Biochemist: The starting design is a 116-residue nanobody against the bacterial CRISPR type III-B/RAMP module-associated protein Cmr5.

Target: MKIQHENLAAGGWAKLSLPEQLANIGSEVERALKWQARGNHDYSQKAFFRSLELLSLSLDGQKNGARLKELARLYEALVDYFQGENIFSSSASVWRKYFYAFNWLARK

Starting nanobody: EVQLVESGGGLVQPGRSLTLSCAASGFSAATNVMGWYRQAPGKQRELVAAIGRSFIDYADSVKGRFTISRDNAKNSIYLQMNSLRPEDTALYYCAALILDTNRDYWGQGTQVTVSS

The two are predicted to dock like this:
């Protein structure tokens, strides 16, 4: 949806609910996963970096210490998966399930 | 068979409290996503609070006044509603997303009316 992209550019990220923020982050993670499966490392990394940029905006906006900790863990797990050795043993299936919940919450 | 049964709605005065309950059967509340939605007459349904395995989230309009919780032994979620306002008047629905199947389920709703 074009409104999400333009709202991000206008500083609208903080106006989104947390499920809406995580749904948008999840869209970039899905793109990264799809390019990874096709063997296109460059496009996968570009989508992954966009997901981290969005997640960083969510981290900057959090005042709640427990919520901040949860988002920081997500950040670490994504870096571990896309740039690291996957010490946390994440999978594409796990990422899709994790982010789908926020899509459901945002759309309902 | 998946079922969600809400209870605890009623008529209360502004500033008072209510607790809503949602008993789940046919799936584990501890490993899936559950939440409370509400719909006032003539308005769109809105998310009030959600609880997943490792997260809790609230609508801005209820933060600091409402608390969602889960009791795994009773396979139930609750919504503690404090400092109730007339604008909280709505039909409150319990909802669940079953992560393994991506199916959602909805309760029948319980009415909360906040009026003098």

How does it sit?

Structural biologist: Every structure and binding effect I describe is computed, not measured. Numbering is sequential along each chain, with no antibody scheme.

The nanobody covers a largely helical surface. Its Val33, Leu47, Ala50, Phe55, Ala95 and Leu97 gather around the target's Tyr100, Ala101, Phe102, Trp104 and Leu105. Its Asp57, Asp100 and Asp104 form salt bridges with target Arg67, Lys97 and Lys108, respectively.

Biochemist: Leu97Asn replaces a CDR3 leucine resting on target Tyr100, Ala101 and Trp104. Which way does predicted affinity move?

Structural biologist: Sharply downward. No reliable pose emerges. In this arrangement, a small polar amide probably cannot replace leucine's nonpolar packing.

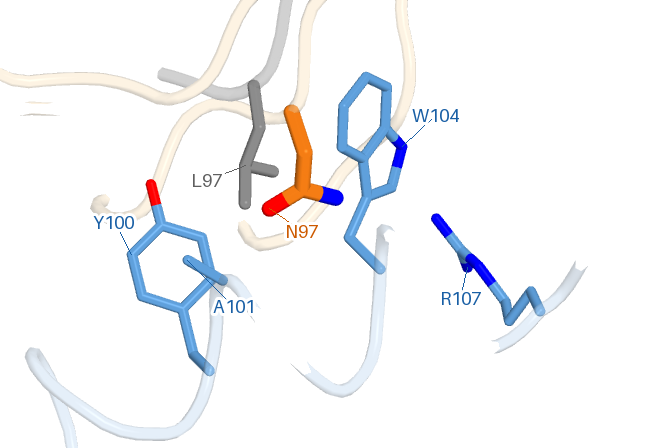
Leu97Asn near target Tyr100, Ala101 and Trp104, with the old side chain gray, the new one orange and target residues blue. In every panel, a dashed line is a polar contact in that particular model; the text counts only contacts that most of the models share.

Biochemist: Ser54 in CDR2 just grazes target Glu70. True or false: Ser54Val strengthens predicted binding.

Structural biologist: False; it gets far weaker, and the pose is uncertain. Branched valine may fit this loop poorly, but so faint a contact explains little.

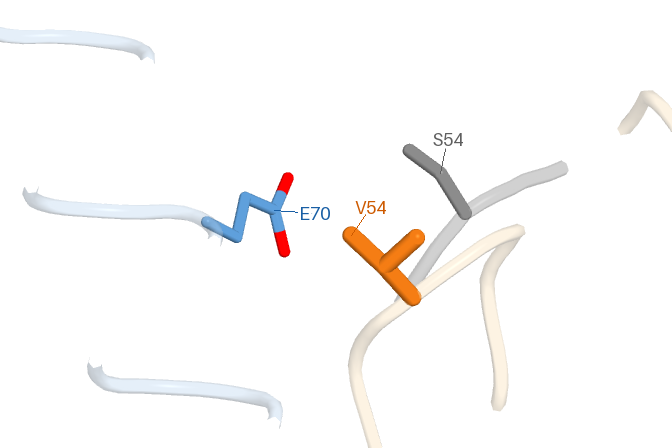
Ser54Val beside target Glu70.

Biochemist: Val33 in CDR1 lies against target Trp104 and Leu105. Is Val33Pro an improvement or a regression?

Structural biologist: A large predicted regression, with no convincing placement. Proline restricts the backbone and removes its amide hydrogen, which this design may not accommodate.

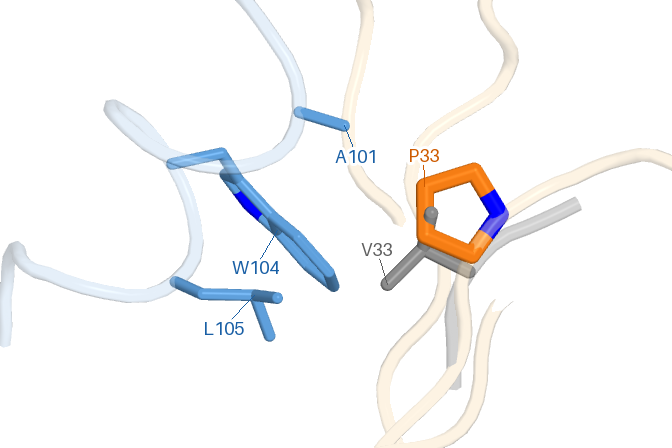
Val33Pro with target Ala101, Trp104 and Leu105.

Biochemist: Leu97Phe puts a ring where the binder's leucine meets target Tyr100, Ala101 and Trp104. Where does affinity go?

Structural biologist: It is predicted to drop steeply, and the pose is unresolved. Hydrophobicity alone seems insufficient here; shape probably matters too.

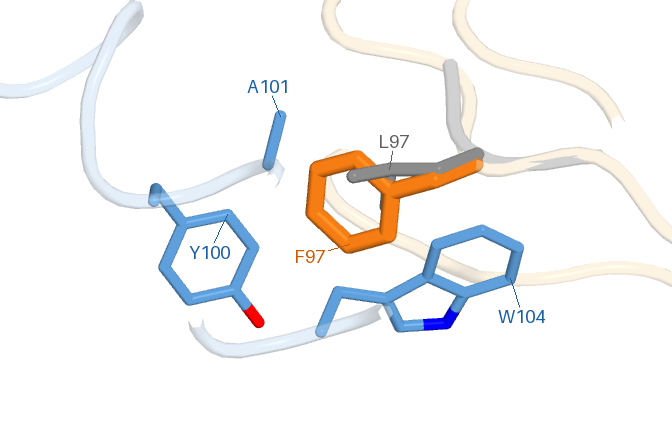
Leu97Phe laid onto the earlier design's pose, with target Tyr100, Ala101 and Trp104.

Biochemist: Asn102 in CDR3 leans on target Tyr100. Is it true that Asn102Leu strengthens binding?

Structural biologist: True, predicted binding improves, making this the running best. Leucine keeps that contact, although the salt bridges to target Lys97 and Lys108 disappear, as does binder Tyr37's contact with the latter. Leucine may fit the tyrosine ring better, but the contacts alone don't explain the gain.

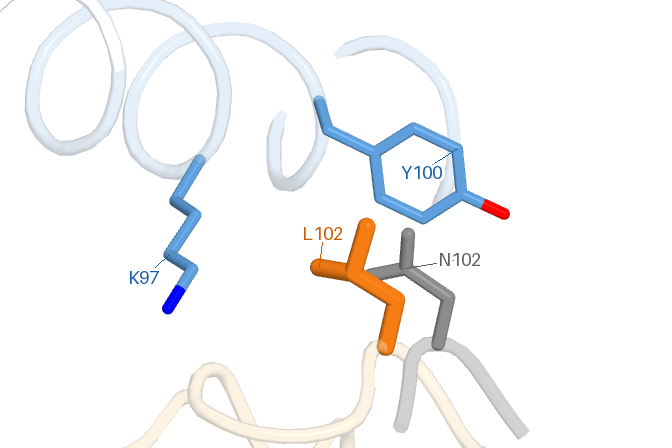
Asn102Leu with target Lys97 and Tyr100.

Biochemist: Ser54Asp/Leu97Ile changes both the serine brushing target Glu70 and the leucine on target Tyr100, Ala101 and Trp104. Improvement or regression?

Structural biologist: A large computed regression, without a dependable pose. Aspartate might repel the glutamate, or isoleucine's branching might spoil the packing; the effects cannot be separated.

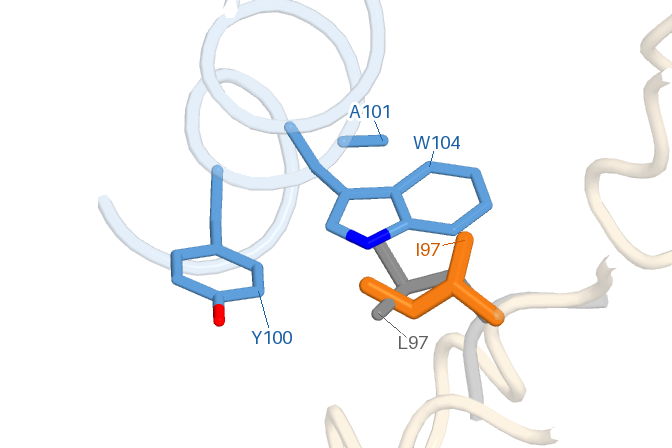
The Leu97Ile change with target Tyr100, Ala101 and Trp104.

Biochemist: Leu102Gln makes the residue on target Tyr100 polar again. Up or down?

Structural biologist: Neither; predicted affinity is about unchanged, so leucine stays. Glutamine still meets the tyrosine, and binder Asp100 regains its salt bridge to target Lys97. The position apparently need not be strictly hydrophobic.

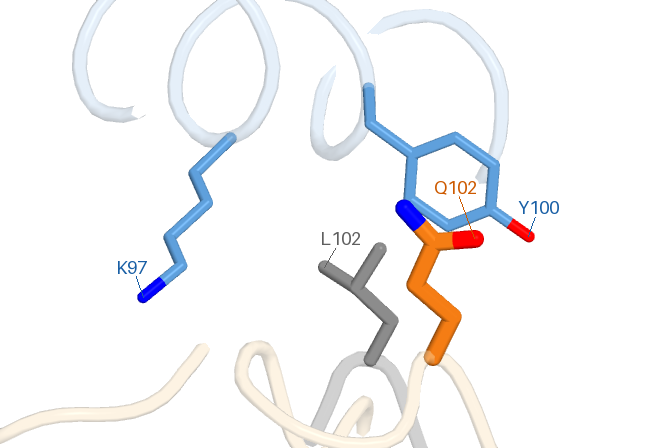
Leu102Gln with target Lys97 and Tyr100.

Biochemist: Binder Asp57 touches target Pro19 and pairs with Arg67, while binder Leu102 sits on target Tyr100. True or false: Asp57Tyr/Leu102Trp strengthens binding.

Structural biologist: False; modelled binding is essentially unchanged, and neither change is kept. The new tyrosine covers target Leu18 and Pro19 but forfeits the salt bridge, while tryptophan stays on target Tyr100. Binder Phe55 gains target Ala101, the bridge to target Lys97 returns, and binder Val33 loses target Leu105. Gains and losses may cancel.

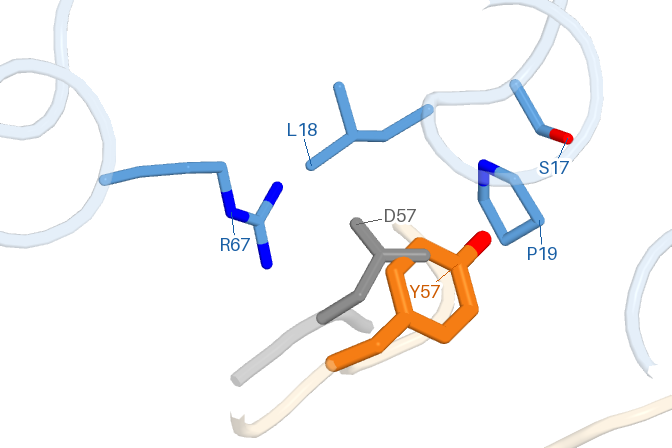
The Asp57Tyr change with target Ser17, Leu18, Pro19 and Arg67.

Biochemist: Ala96 in CDR3 scarcely reaches target Trp104. How does Ala96Ile compare with the running best?

Structural biologist: It is a severe predicted regression, with no trustworthy pose. Extra bulk at the base of CDR3 may disturb the loop.

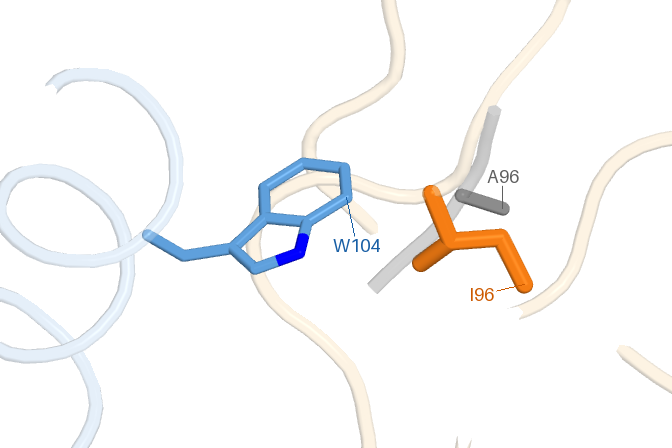
Ala96Ile laid onto the earlier design's pose, with target Trp104.

Biochemist: Gly52 in CDR2 has no consistent target contact, and binder Leu97 lies on target Tyr100, Ala101 and Trp104. Which way does Gly52Trp/Leu97Asn shift affinity?

Structural biologist: Upward in the prediction, and both changes enter the running best. Trp52 spreads across target Tyr98, Ala101, Phe102 and Leu105, while Asn97 retains only target Trp104.

The pose shifts. Binder Tyr37 and Ala50 now reach target Trp104, and binder Val33 reaches target Ala101. Binder Leu47 and Phe55 leave target Leu105, and binder Asp104 stops packing against target Trp104. Plausibly the large indole supplies a hydrophobic anchor that makes the old leucine dispensable, though this pair does not isolate either change.

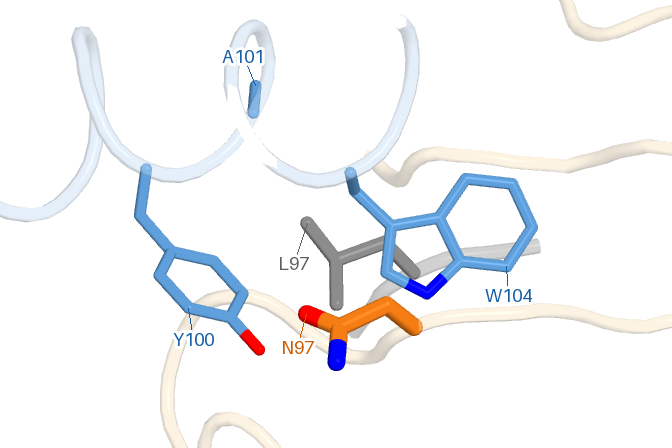
The Leu97Asn change with target Tyr100, Ala101 and Trp104.

Biochemist: Binder Ile56 now only skims target Pro19 and Arg67. True or false: Ile56Thr strengthens binding.

Structural biologist: False; predicted binding stays about level, and isoleucine remains. Threonine hydrogen-bonds to target Arg67, but that may merely replace bonds to water.

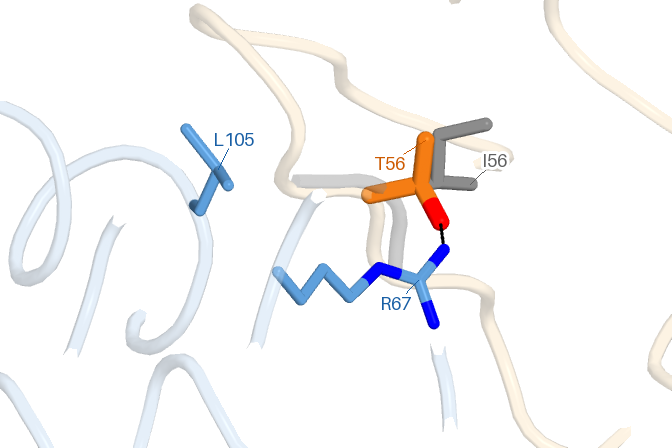
Ile56Thr with target Arg67 and Leu105.

Biochemist: Binder Val33 currently contacts target Ala101, Trp104 and Leu105. Is Val33Pro an improvement or a regression in this background?

Structural biologist: A predicted improvement, and it is carried forward. Proline touches only target Trp104. Binder Ala50 loses that tryptophan, binder Arg53 leaves target Tyr98, and binder Ser54 loses a hydrogen bond to target Glu70. Those losses don't explain a gain. Perhaps a stiffer CDR1 suits the shifted pose, although the same change is very costly in the starting design.

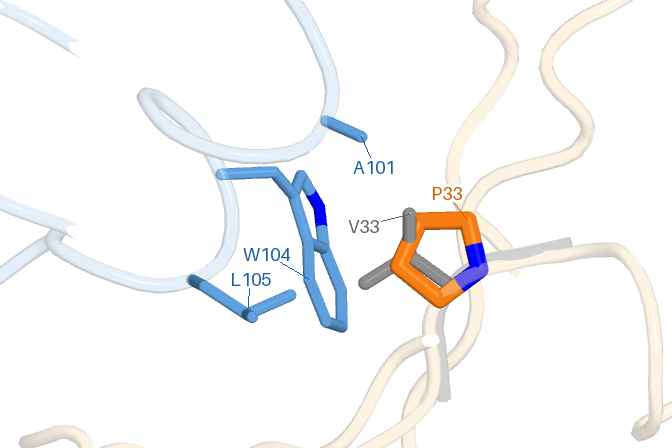
Val33Pro with target Ala101, Trp104 and Leu105.

Biochemist: Phe55 in CDR2 nestles among target Leu18, Leu22, Arg67, Glu70, Leu71 and Phe102. What direction does Phe55His take affinity?

Structural biologist: Downward, as computed. Histidine keeps target Arg67 and Phe102 and hydrogen-bonds to Glu70, but loses the leucines. Binder Ser54 gains a hydrogen bond to target Arg67, while binder Arg53 loses its packing and salt bridge with target Glu70. This leucine-lined pocket probably prefers a nonpolar ring.

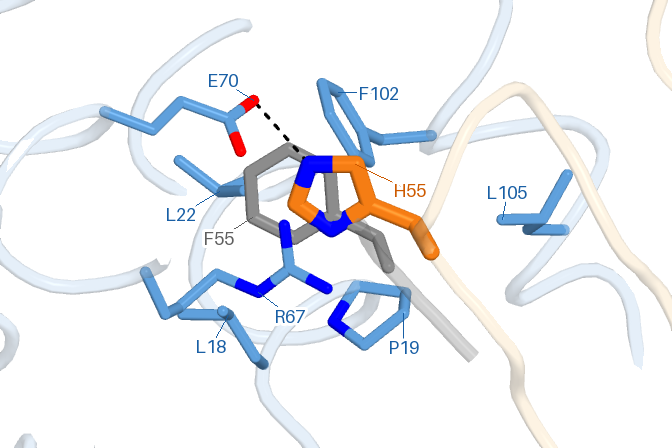
Phe55His with target Leu18, Leu22, Arg67, Glu70 and Phe102.

Biochemist: Leu102Val shortens the side chain on target Tyr100. Is it true that binding strengthens?

Structural biologist: No, it is expected to be essentially unchanged, so leucine is retained. Valine holds the same contact, and binder Leu99 picks up target Lys97. A smaller side chain seems sufficient.

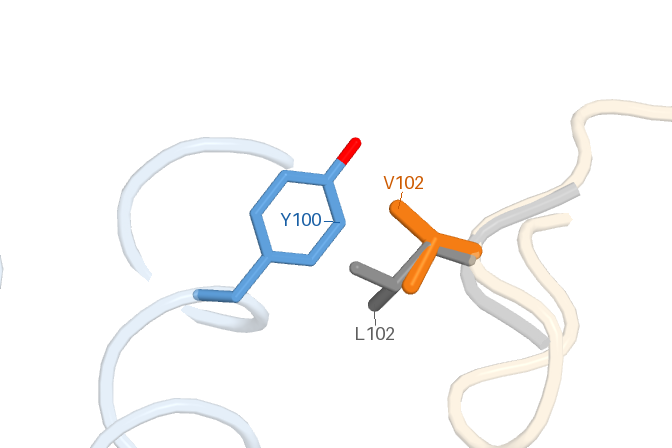
Leu102Val beside target Tyr100.

Biochemist: Arg53 in CDR2 lies along target Glu70 and forms a salt bridge with it. Is Arg53Tyr better or worse than the running best?

Structural biologist: Worse in predicted binding. Tyrosine finds no lasting partner. Binder Phe55 loses target Glu70 and Leu71, and binder Tyr37 loses target Trp104, though binder Ser54 gains a hydrogen bond to target Arg67. Removing the charge pair probably loosens the neighboring packing.

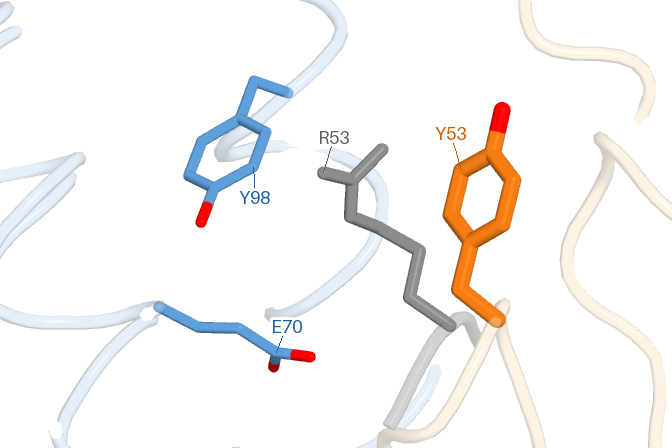
Arg53Tyr with target Glu70 and Tyr98.

Biochemist: Arg53Phe replaces that same partner of target Glu70. Does affinity rise or fall?

Structural biologist: It is predicted to fall a long way. Phenylalanine makes no sustained contact, and binder Phe55 slips off target Leu71. The missing charge is again a likely cause, but the contacts don't explain why the drop exceeds tyrosine's.

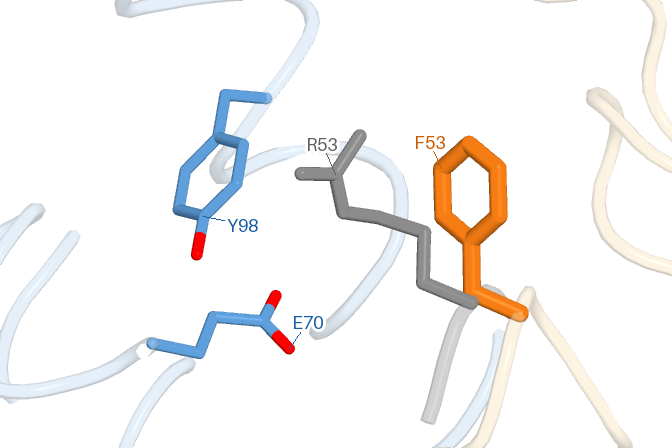
Arg53Phe with target Glu70 and Tyr98.

Biochemist: Binder Ala96 still only brushes target Trp104. True or false: Ala96Trp strengthens binding.

Structural biologist: False; modelled binding gets far weaker, and no clear pose remains. As with isoleucine, there seems to be too little room.

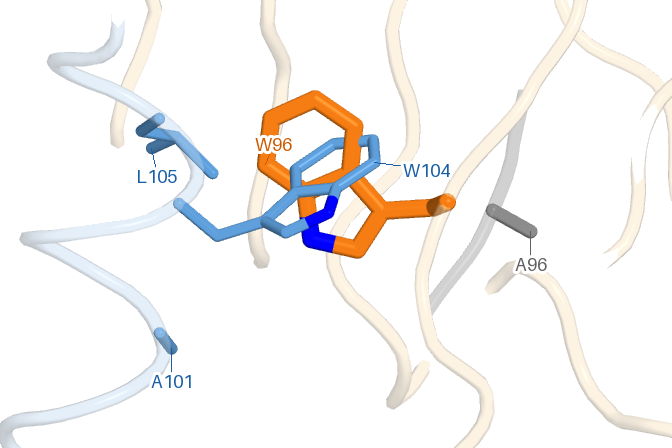
Ala96Trp laid onto the earlier design's pose, with target Ala101, Trp104 and Leu105.

Biochemist: Arg53Leu swaps the arginine paired with target Glu70 for an aliphatic residue. Improvement or regression?

Structural biologist: A predicted regression. Leucine does not engage the target, and binder Phe55 loses target Glu70 and Leu71, while binder Ser54 gains a hydrogen bond to target Arg67. Aromatic and aliphatic replacements both fall short, which points to arginine's charge and reach.

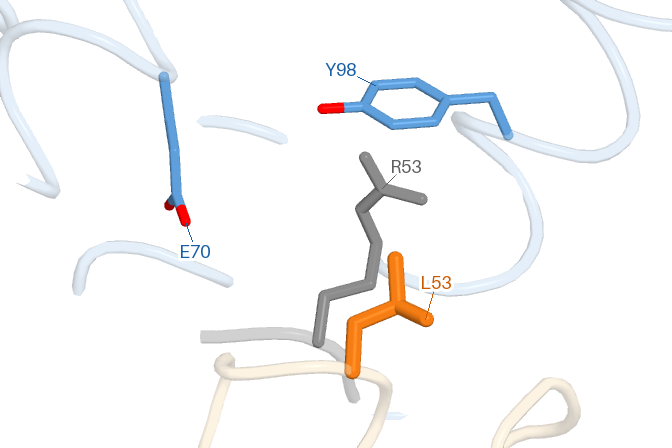
Arg53Leu with target Glu70 and Tyr98.

Biochemist: Which design ranks highest overall?

Structural biologist: The one carrying Val33Pro/Gly52Trp/Leu97Asn/Asn102Leu. Its predicted binding is far better than the start's, and its interface is modelled with confidence.

Its sequence: EVQLVESGGGLVQPGRSLTLSCAASGFSAATNPMGWYRQAPGKQRELVAAIWRSFIDYADSVKGRFTISRDNAKNSIYLQMNSLRPEDTALYYCAANILDTLRDYWGQGTQVTVSS

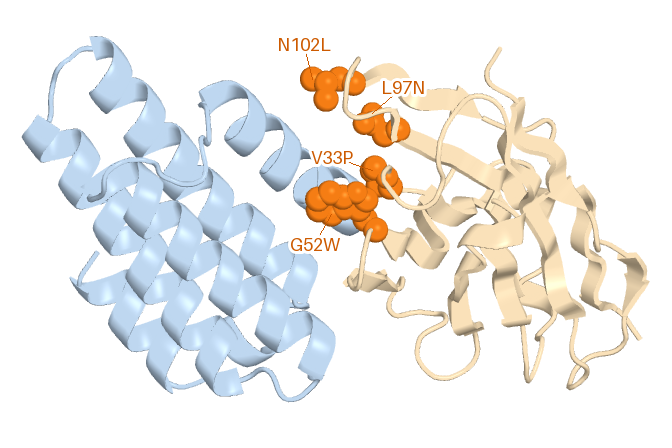
The whole final complex, with the target pale blue, the binder pale orange and side chains that differ from the start as orange spheres.

Biochemist: So what does this target want from a binder?

Structural biologist: The predictions favor aromatic packing from CDR2, supported by a charge pair. That means tryptophan at 52 across target Tyr98, Ala101, Phe102 and Leu105, phenylalanine at 55 among target Leu18, Leu22 and Leu71, and arginine at 53 facing target Glu70.

They also favor surrounding target Trp104, here with binder Pro33, Tyr37, Ala95 and Asn97, plus a hydrogen bond from binder Asp104. Binder Asp100 pairs with target Lys97. Binder position 102, on target Tyr100, is permissive: leucine outranks asparagine, but glutamine and valine do about as well as leucine.

They disfavor bulk at binder position 96, uncharged hydrophobic residues at 53, histidine at 55 and, in the starting design, valine at 54. Pro33 and Asn97 depend on context: each alone is very costly at the start, and they appear in favored designs only alongside Trp52 in the shifted pose.